The target was the toxin component of a Fic family toxin-antitoxin system from Streptomyces.

Target sequence: MQLTIDRAWLLEIIEQRLQDRPDVVDWGATAAAVARHKDSVFDQVVYPEPHHRAAALLQSLLRIPALSHSNELFALSVAYGFLNMCGLTVSAKAEEVGDLVEATLAGTLDVRQIAEHFRNWTR

Starting minibinder sequence: MTPEERIEQAFEAARNGTATRDDRIFYIAALLFEFIKAPVEEGNDPPEQLEAAREAFEAYFAEYGDSQ

The predicted pose of the binder on its target:
Amino acid sequence: MQLTIDRAWLLEIIEQRLQDRPDVVDWGATAAAVARHKDSVFDQVVYPEPHHRAAALLQSLLRIPALSHSNELFALSVAYGFLNMCGLTVSAKAEEVGDLVEATLAGTLDVRQIAEHFRNWTR
Amino acid sequence: MTPEERIEQAFEAARNGTATRDDRIFYIAALLFEFIKAPVEEGNDPPEQLEAAREAFEAYFAEYGDSQ
């Protein structure tokens, strides 16, 4: 069974990981991230591996800001929290994660490329 | 300034939309540390992962902690 998250889980991340409690200003953005990471086409799951699902969540929340502020922290917290829930621990250099975030915002990385970075950074 | 004060400045800069690359390095490092800590405390990962994360964070502070 593949692990996925829902809106309630995202709200828990906001409450527990973002101590400044930003407001949700685009509920469509949260719904889009939830829908995308568990998407299927012609009965084929688009993101079958945990690293790909985490990458889809990261990309969606970075490109479509849901919160009044702290959207980078939110996207990273969601992706890492998801990987942790799947039994994976992230160990990466902060500079490399920052470069990944910048490249994702610039549109130069797709989900597969983000997932490869996550695969290299997890055990 | 203390490492804790530097991290708080970085979070504040992120909230205000004024974060520099150095600010981003600090709050990403703090975030990674928190996500390494939970699996170690639950007994799912070896404690040396947390020590490695602490050492990496301290190296960042030594390199970037006094930058302006």
């Amino acid at each position: 069974m593949q692990l996925t998250i829902d809106r309630a889980w995202l709200l828990e991340i906001i409450e527990q990981r973002l101590q400044d409690r930003p407001d949700v200003v685009d509920w469509g953005a949260t719904a889009a991230a939830v829908a995308r990471h568990k998407d299927s086409v012609f009965d084929q799951v688009v993101y079958p591996e945990p690293h790909h699902r985490a990458a889809a969540l990261l990309q969606s929340l970075l490109r479509i800001p849901a919160l009044s502020h702290s959207n980078e922290l939110f996207a990273l917290s969601v992706a890492y929290g998801f990987l942790n829930m799947c039994g994976l621990t992230v160990s990466a250099k902060a500079e490399e994660v920052g470069d990944l975030v910048e490249a994702t915002l610039a549109g130069t990385l797709d989900v597969r490329q983000i997932a490869e970075h996550f695969r290299n950074w997890t055990r | 300034m203390t490492p804790e004060e530097r991290i708080e400045q970085a979070f504040e800069a992120a909230r205000n939309g004024t974060a520099t690359r150095d600010d981003r390095i600090f709050y990403i490092a703090a975030l990674l540390f928190e996500f390494i800590k939970a699996p170690v405390e639950e007994g799912n990962d070896p404690p040396e992962q947390l020590e490695a994360a602490r050492e990496a964070f301290e190296a960042y502070f030594a390199e970037y902690g006094d930058s302006q």

All structures and binding outcomes were computed from models of the complex, not measured.

Round 1 put glutamate in place of the binder's Asp45, a loop residue hydrogen-bonded to target Thr89. The edit was a predicted winner by a wide margin and became the current lead. Glu45 kept the hydrogen bond, packed against target Thr89 and Arg123, and formed a salt bridge with the latter. Its extra methylene probably brought the arginine within easier reach.

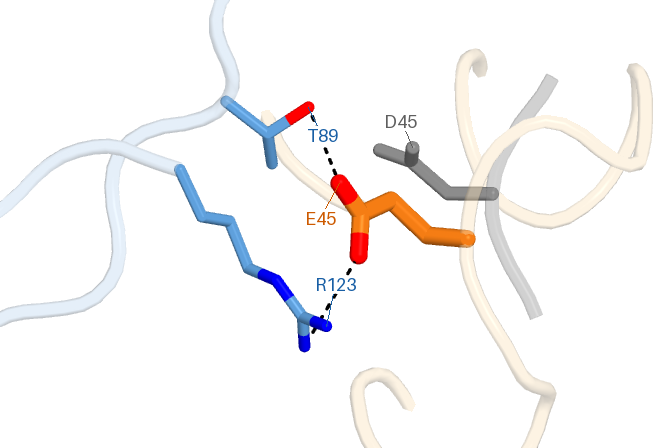
Glutamate (orange) in place of binder Asp45 (gray), with target Thr89 and Arg123 (blue). Here and below, any dashes link polar atoms that lie close in one sampled model; a bond that most other predictions lack is treated as absent in the text.

Round 2 combined asparagine in place of Glu45 with threonine in place of Phe35, which lay in helix 2 against target Arg17, Ser77, Tyr80 and Gly81. Relative to the current lead, predicted affinity fell sharply. No reliable binding pose emerged; losing the ring, the charge or both may have been responsible.

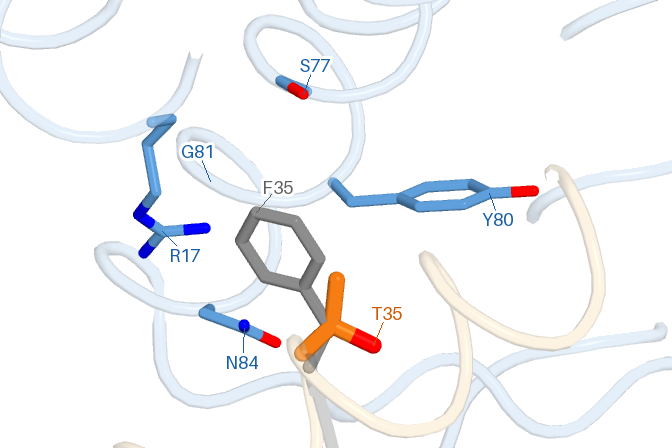
Threonine in place of binder Phe35, with target Arg17, Ser77, Tyr80 and Gly81.

Round 3 put methionine in place of Arg24, a helix 2 residue salt-bridged to target Glu72 and Glu102. So edited, the binder was expected to bind far less strongly. It could not be placed with confidence, suggesting that this acidic patch needed a positive partner.

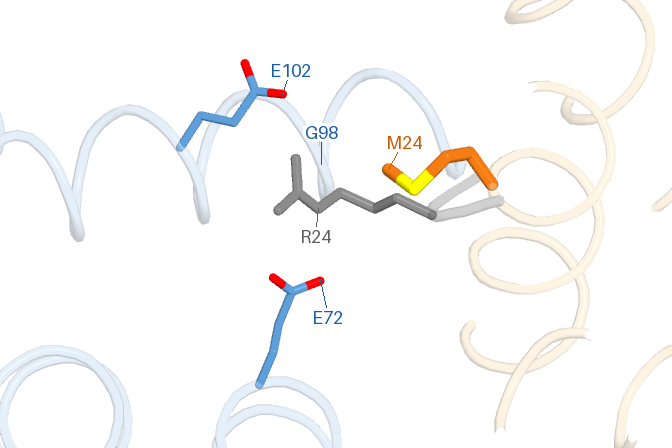
Methionine in place of binder Arg24, overlaid on the earlier pose, with target Glu72 and Glu102.

Round 4 paired leucine in place of Glu8, which grazed target Gln19 from helix 1, with valine in place of Phe35. The pair was a predicted loser for binding. Leu8 made no stable contact, and Val35 reached only target Tyr80, probably being too small to cover the ring's footprint.

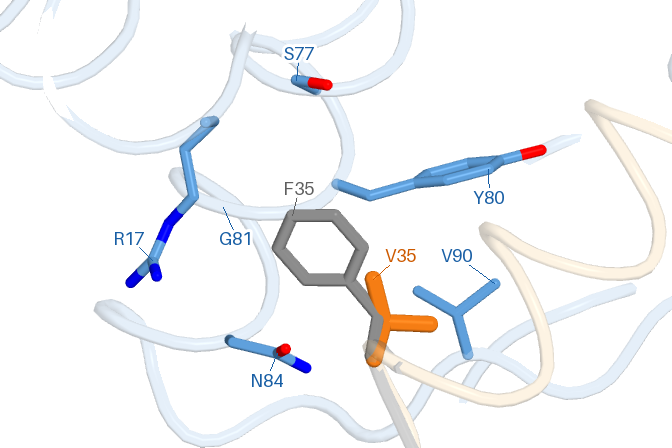
Valine in place of binder Phe35, with target Arg17, Ser77, Tyr80 and Gly81.

Round 5 put arginine in place of Ala14, which skimmed target Ser70 and Leu73 from helix 1, and isoleucine in place of Arg21, salt-bridged from helix 2 to target Asp99. Computed affinity dropped far below that of the current lead. The pose was uncertain, leaving crowding at binder position 14 and the missing bridge as possible causes.

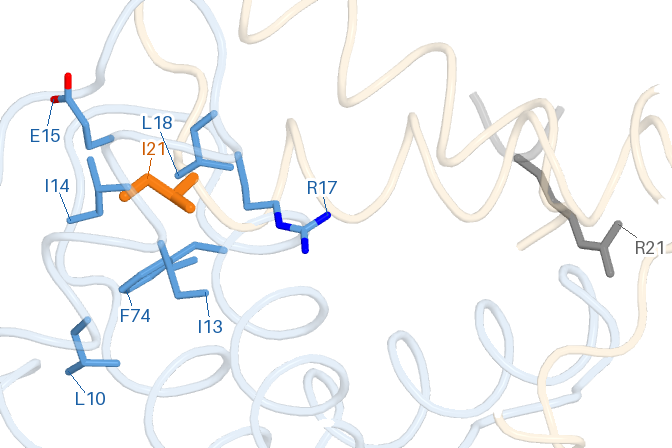
Isoleucine in place of binder Arg21, overlaid on the earlier pose, with target Ile14, Arg17 and Phe74.

Round 6 edited helix 2, with leucine in place of Tyr27 and glutamine in place of Pro39. The tyrosine had hydrogen-bonded to target Glu72 and touched Leu73, while the proline only brushed target Asn84 and Thr89. This variant was predicted to bind more strongly and became the current lead. Leu27 retained the contact with target Leu73, while Gln39 rested against target Asn84 and hydrogen-bonded to Thr89. Binder Gln49 also gained a hydrogen bond to target Arg123. These polar contacts may have helped, although neither edit was tested alone.

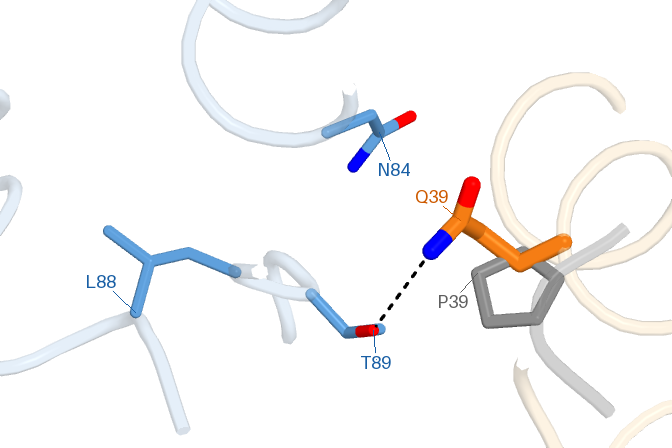
Glutamine in place of binder Pro39, with target Asn84, Leu88 and Thr89.

Round 7 edited helix 1, with tyrosine in place of Phe11, which contacted target Gln19 and Leu73, and valine in place of Ala14, then without a steady partner. The pair was a predicted winner and was carried forward. Tyr11 kept the same contacts and Val14 met target Ser70, so fuller packing was a plausible cause, though the edits were not separated.

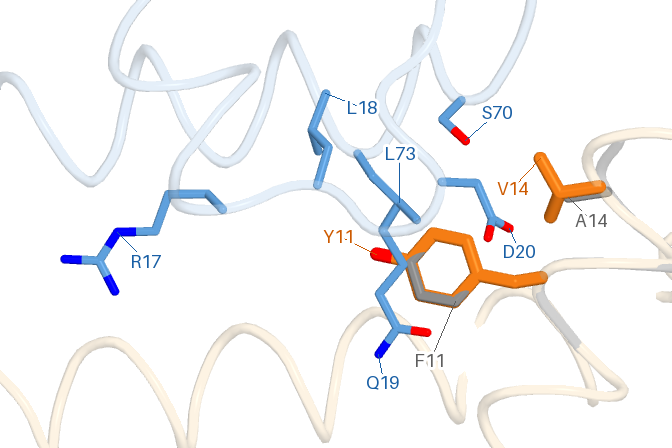
Tyrosine and valine in place of binder Phe11 and Ala14, with target Gln19, Ser70 and Leu73.

Round 8 put lysine in place of Tyr11, which lay against target Gln19 and Leu73. Modelled affinity stayed near that of the current lead, which was retained. Lys11 touched target Gln19 but not Leu73, suggesting that a ring was dispensable here.

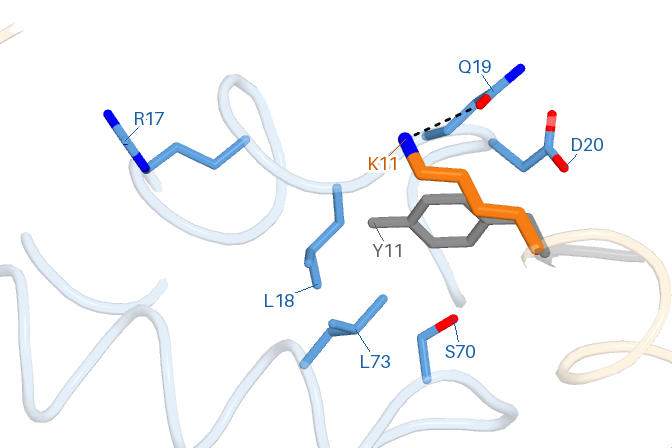
Lysine in place of binder Tyr11, with target Gln19 and Leu73.

Round 9 put isoleucine in place of Phe35, beside target Tyr80, and aspartate in place of Glu45, the partner of target Thr89 and Arg123. The resulting binder was expected to bind less strongly. Ile35 touched only target Tyr80, and Asp45 held the salt bridge but lost the hydrogen bond to target Thr89. Either smaller side chain could have loosened the fit.

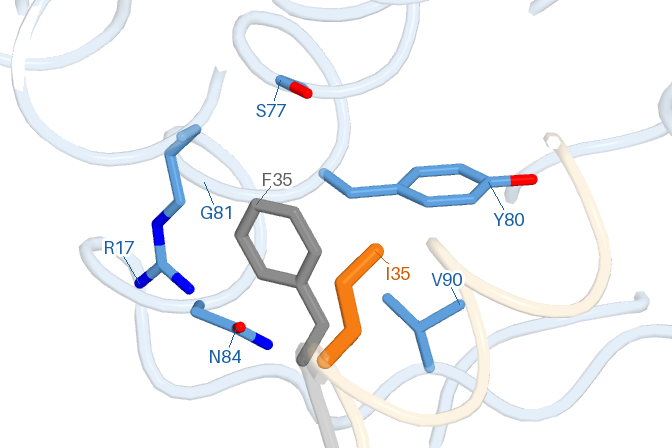
Isoleucine in place of binder Phe35, with target Arg17, Ser77, Tyr80 and Gly81.

Round 10 again put aspartate in place of Glu45, now with lysine in place of Glu34, a helix 2 residue in marginal contact with target Arg17. The combination was a predicted loser. Lys34 hydrogen-bonded to the backbone of that arginine, and Asp45 kept its polar contacts but no longer packed against target Thr89. As in round 9, binder Val14 lost target Ser70 and binder Gln39 lost its hydrogen bond, which implicated the shared aspartate without isolating it.

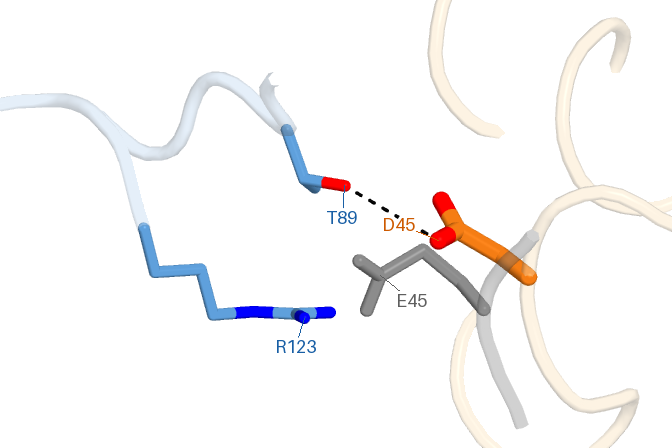
Aspartate in place of binder Glu45, with target Thr89 and Arg123.

Round 11 put tyrosine in place of Ile25 and arginine in place of Ile28, both in helix 2. The former had contacted target Ala94 and Glu95, the latter target Leu76, Ala94 and Val97. Against the current lead, predicted affinity fell steeply. No dependable pose was found, perhaps because a charge was forced onto a hydrophobic patch, although the tyrosine's bulk may also have interfered.

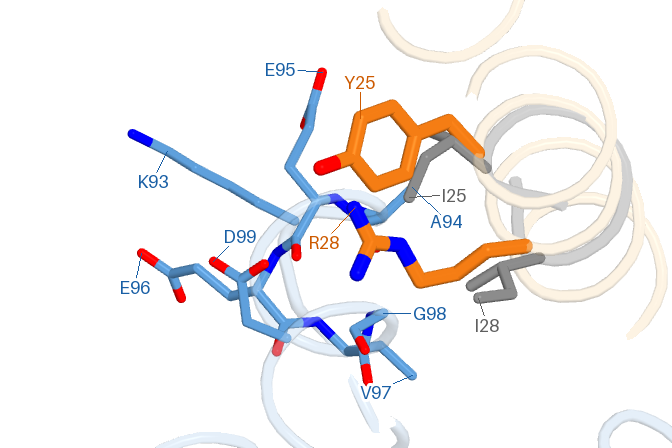
Tyrosine and arginine in place of binder Ile25 and Ile28, overlaid on the earlier pose, with target Ala94, Glu95 and Val97.

Round 12 put lysine in place of Arg15, a helix 1 residue that touched target His69 and formed a salt bridge with target Asp20. The variant was predicted to bind about as strongly and was not adopted. Lys15 kept only the histidine contact, so the bridge appeared to contribute little.

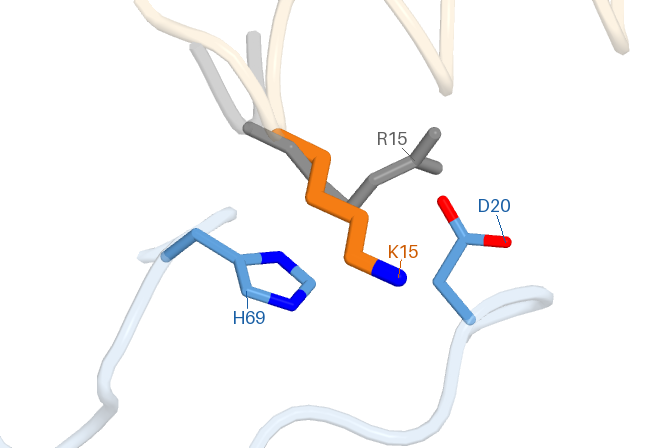
Lysine in place of binder Arg15, with target Asp20 and His69.

Round 13 put histidine in place of both Arg24, the partner of target Glu72 and Glu102, and Phe35, which covered the surface around target Tyr80. The pair was a heavy loser in the predictions and gave no trustworthy pose. Histidine is shorter than arginine, mostly uncharged and more polar than phenylalanine, so it may have suited neither site.

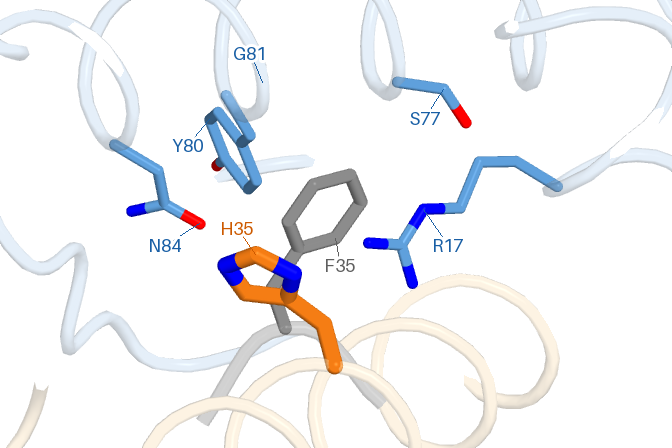
Histidine in place of binder Phe35, overlaid on the earlier pose, with target Arg17, Ser77 and Tyr80.

Round 14 put phenylalanine in place of Ile28, which sat against target Leu76, Ala94 and Val97. Computed affinity rose above that of the current lead, and the edit was kept. Phe28 gave up target Ala94 but spanned target Glu72, Leu73, Leu76, Val97 and Gly98. The larger ring probably filled the space between these helical stretches more completely.

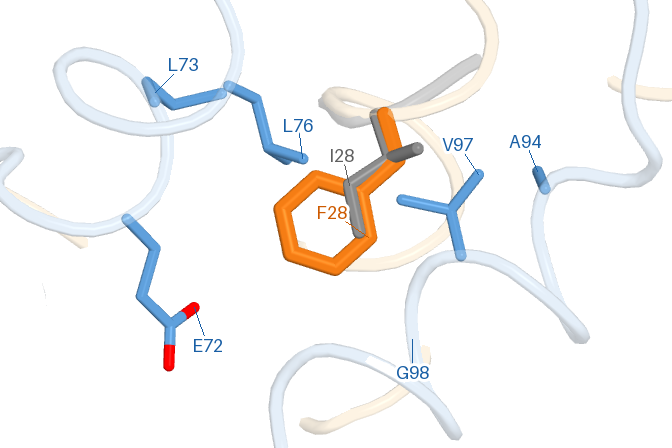
Phenylalanine in place of binder Ile28, with target Leu73, Leu76, Val97 and Gly98.

Round 15 put isoleucine in place of Phe28 at that site, and serine in place of Glu45, which engaged target Thr89 and Arg123. With both edits, the binder was expected to bind far less strongly. Ile28 resumed its earlier contacts, while Ser45 lost the salt bridge and scarcely reached target Thr89. The loss exceeded the gain in round 14, suggesting that the serine added a cost of its own.

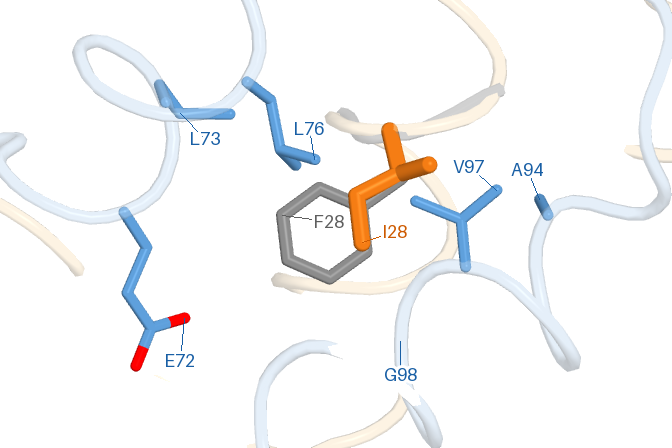
Isoleucine in place of binder Phe28, with target Leu76, Ala94 and Val97.

Round 16 put threonine in place of Phe28, whose ring extended from target Leu73 to Val97. The edit was a predicted loser for binding. Thr28 touched only target Ala94 and Val97, and was probably too small and polar for the site.

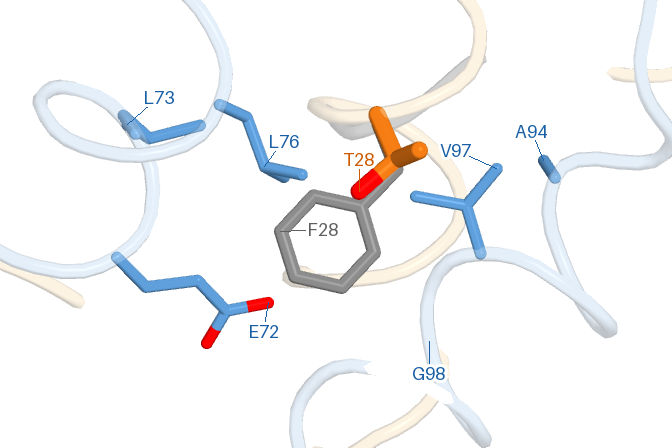
Threonine in place of binder Phe28, with target Leu73, Leu76, Ala94 and Val97.

Round 17 put glutamate in place of Arg24, still paired with target Glu72 and Glu102. With the current lead as the baseline, predicted affinity was much lower. The binding pose was unresolved, consistent with repulsion between like charges.

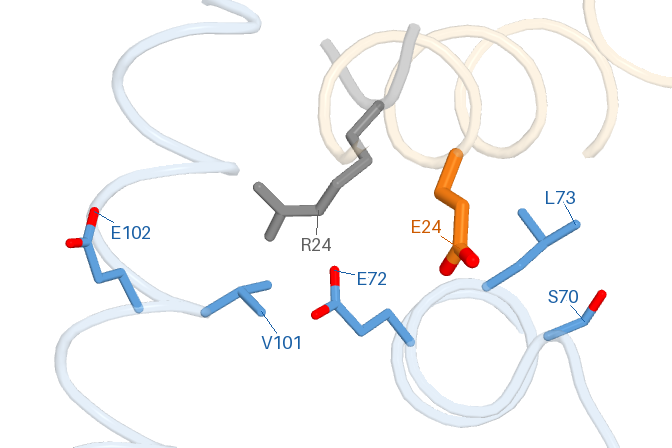
Glutamate in place of binder Arg24, with target Glu72 and Glu102.

The best design overall came from round 14 and was predicted to bind far better than the start. It carried forward Tyr11, Val14, Leu27, Phe28, Gln39 and Glu45.

Final sequence: MTPEERIEQAYEAVRNGTATRDDRIFLFAALLFEFIKAQVEEGNEPPEQLEAAREAFEAYFAEYGDSQ

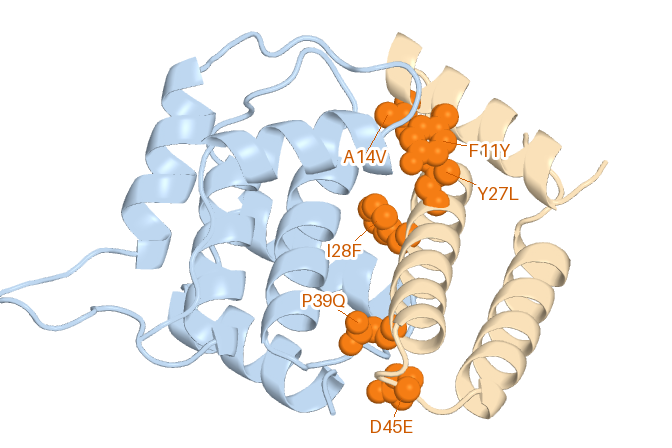
The final complex, with the target pale blue, the binder pale orange and side chains that differ from the start as orange spheres.

The predictions favored a hydrophobic face on binder helix 2, with Phe28 against target Leu76 and Val97 and Phe35 against target Tyr80, accompanied by binder Ile25, Leu27, Leu31 and Leu32. Around this face, they favored arginine at binder position 24 for target Glu72 and Glu102, and glutamate at position 45 for target Thr89 and Arg123. Binder Val14 and Gln39 added contacts but were supported only by paired edits, while positions 11 and 15 tolerated lysine. The predictions argued against removing or reversing the charge at position 24 and against a small polar residue at 28. Largely on the evidence of paired edits, they also disfavored a charge at 28, a smaller or more polar residue at 35, and a shorter or neutral one at 45.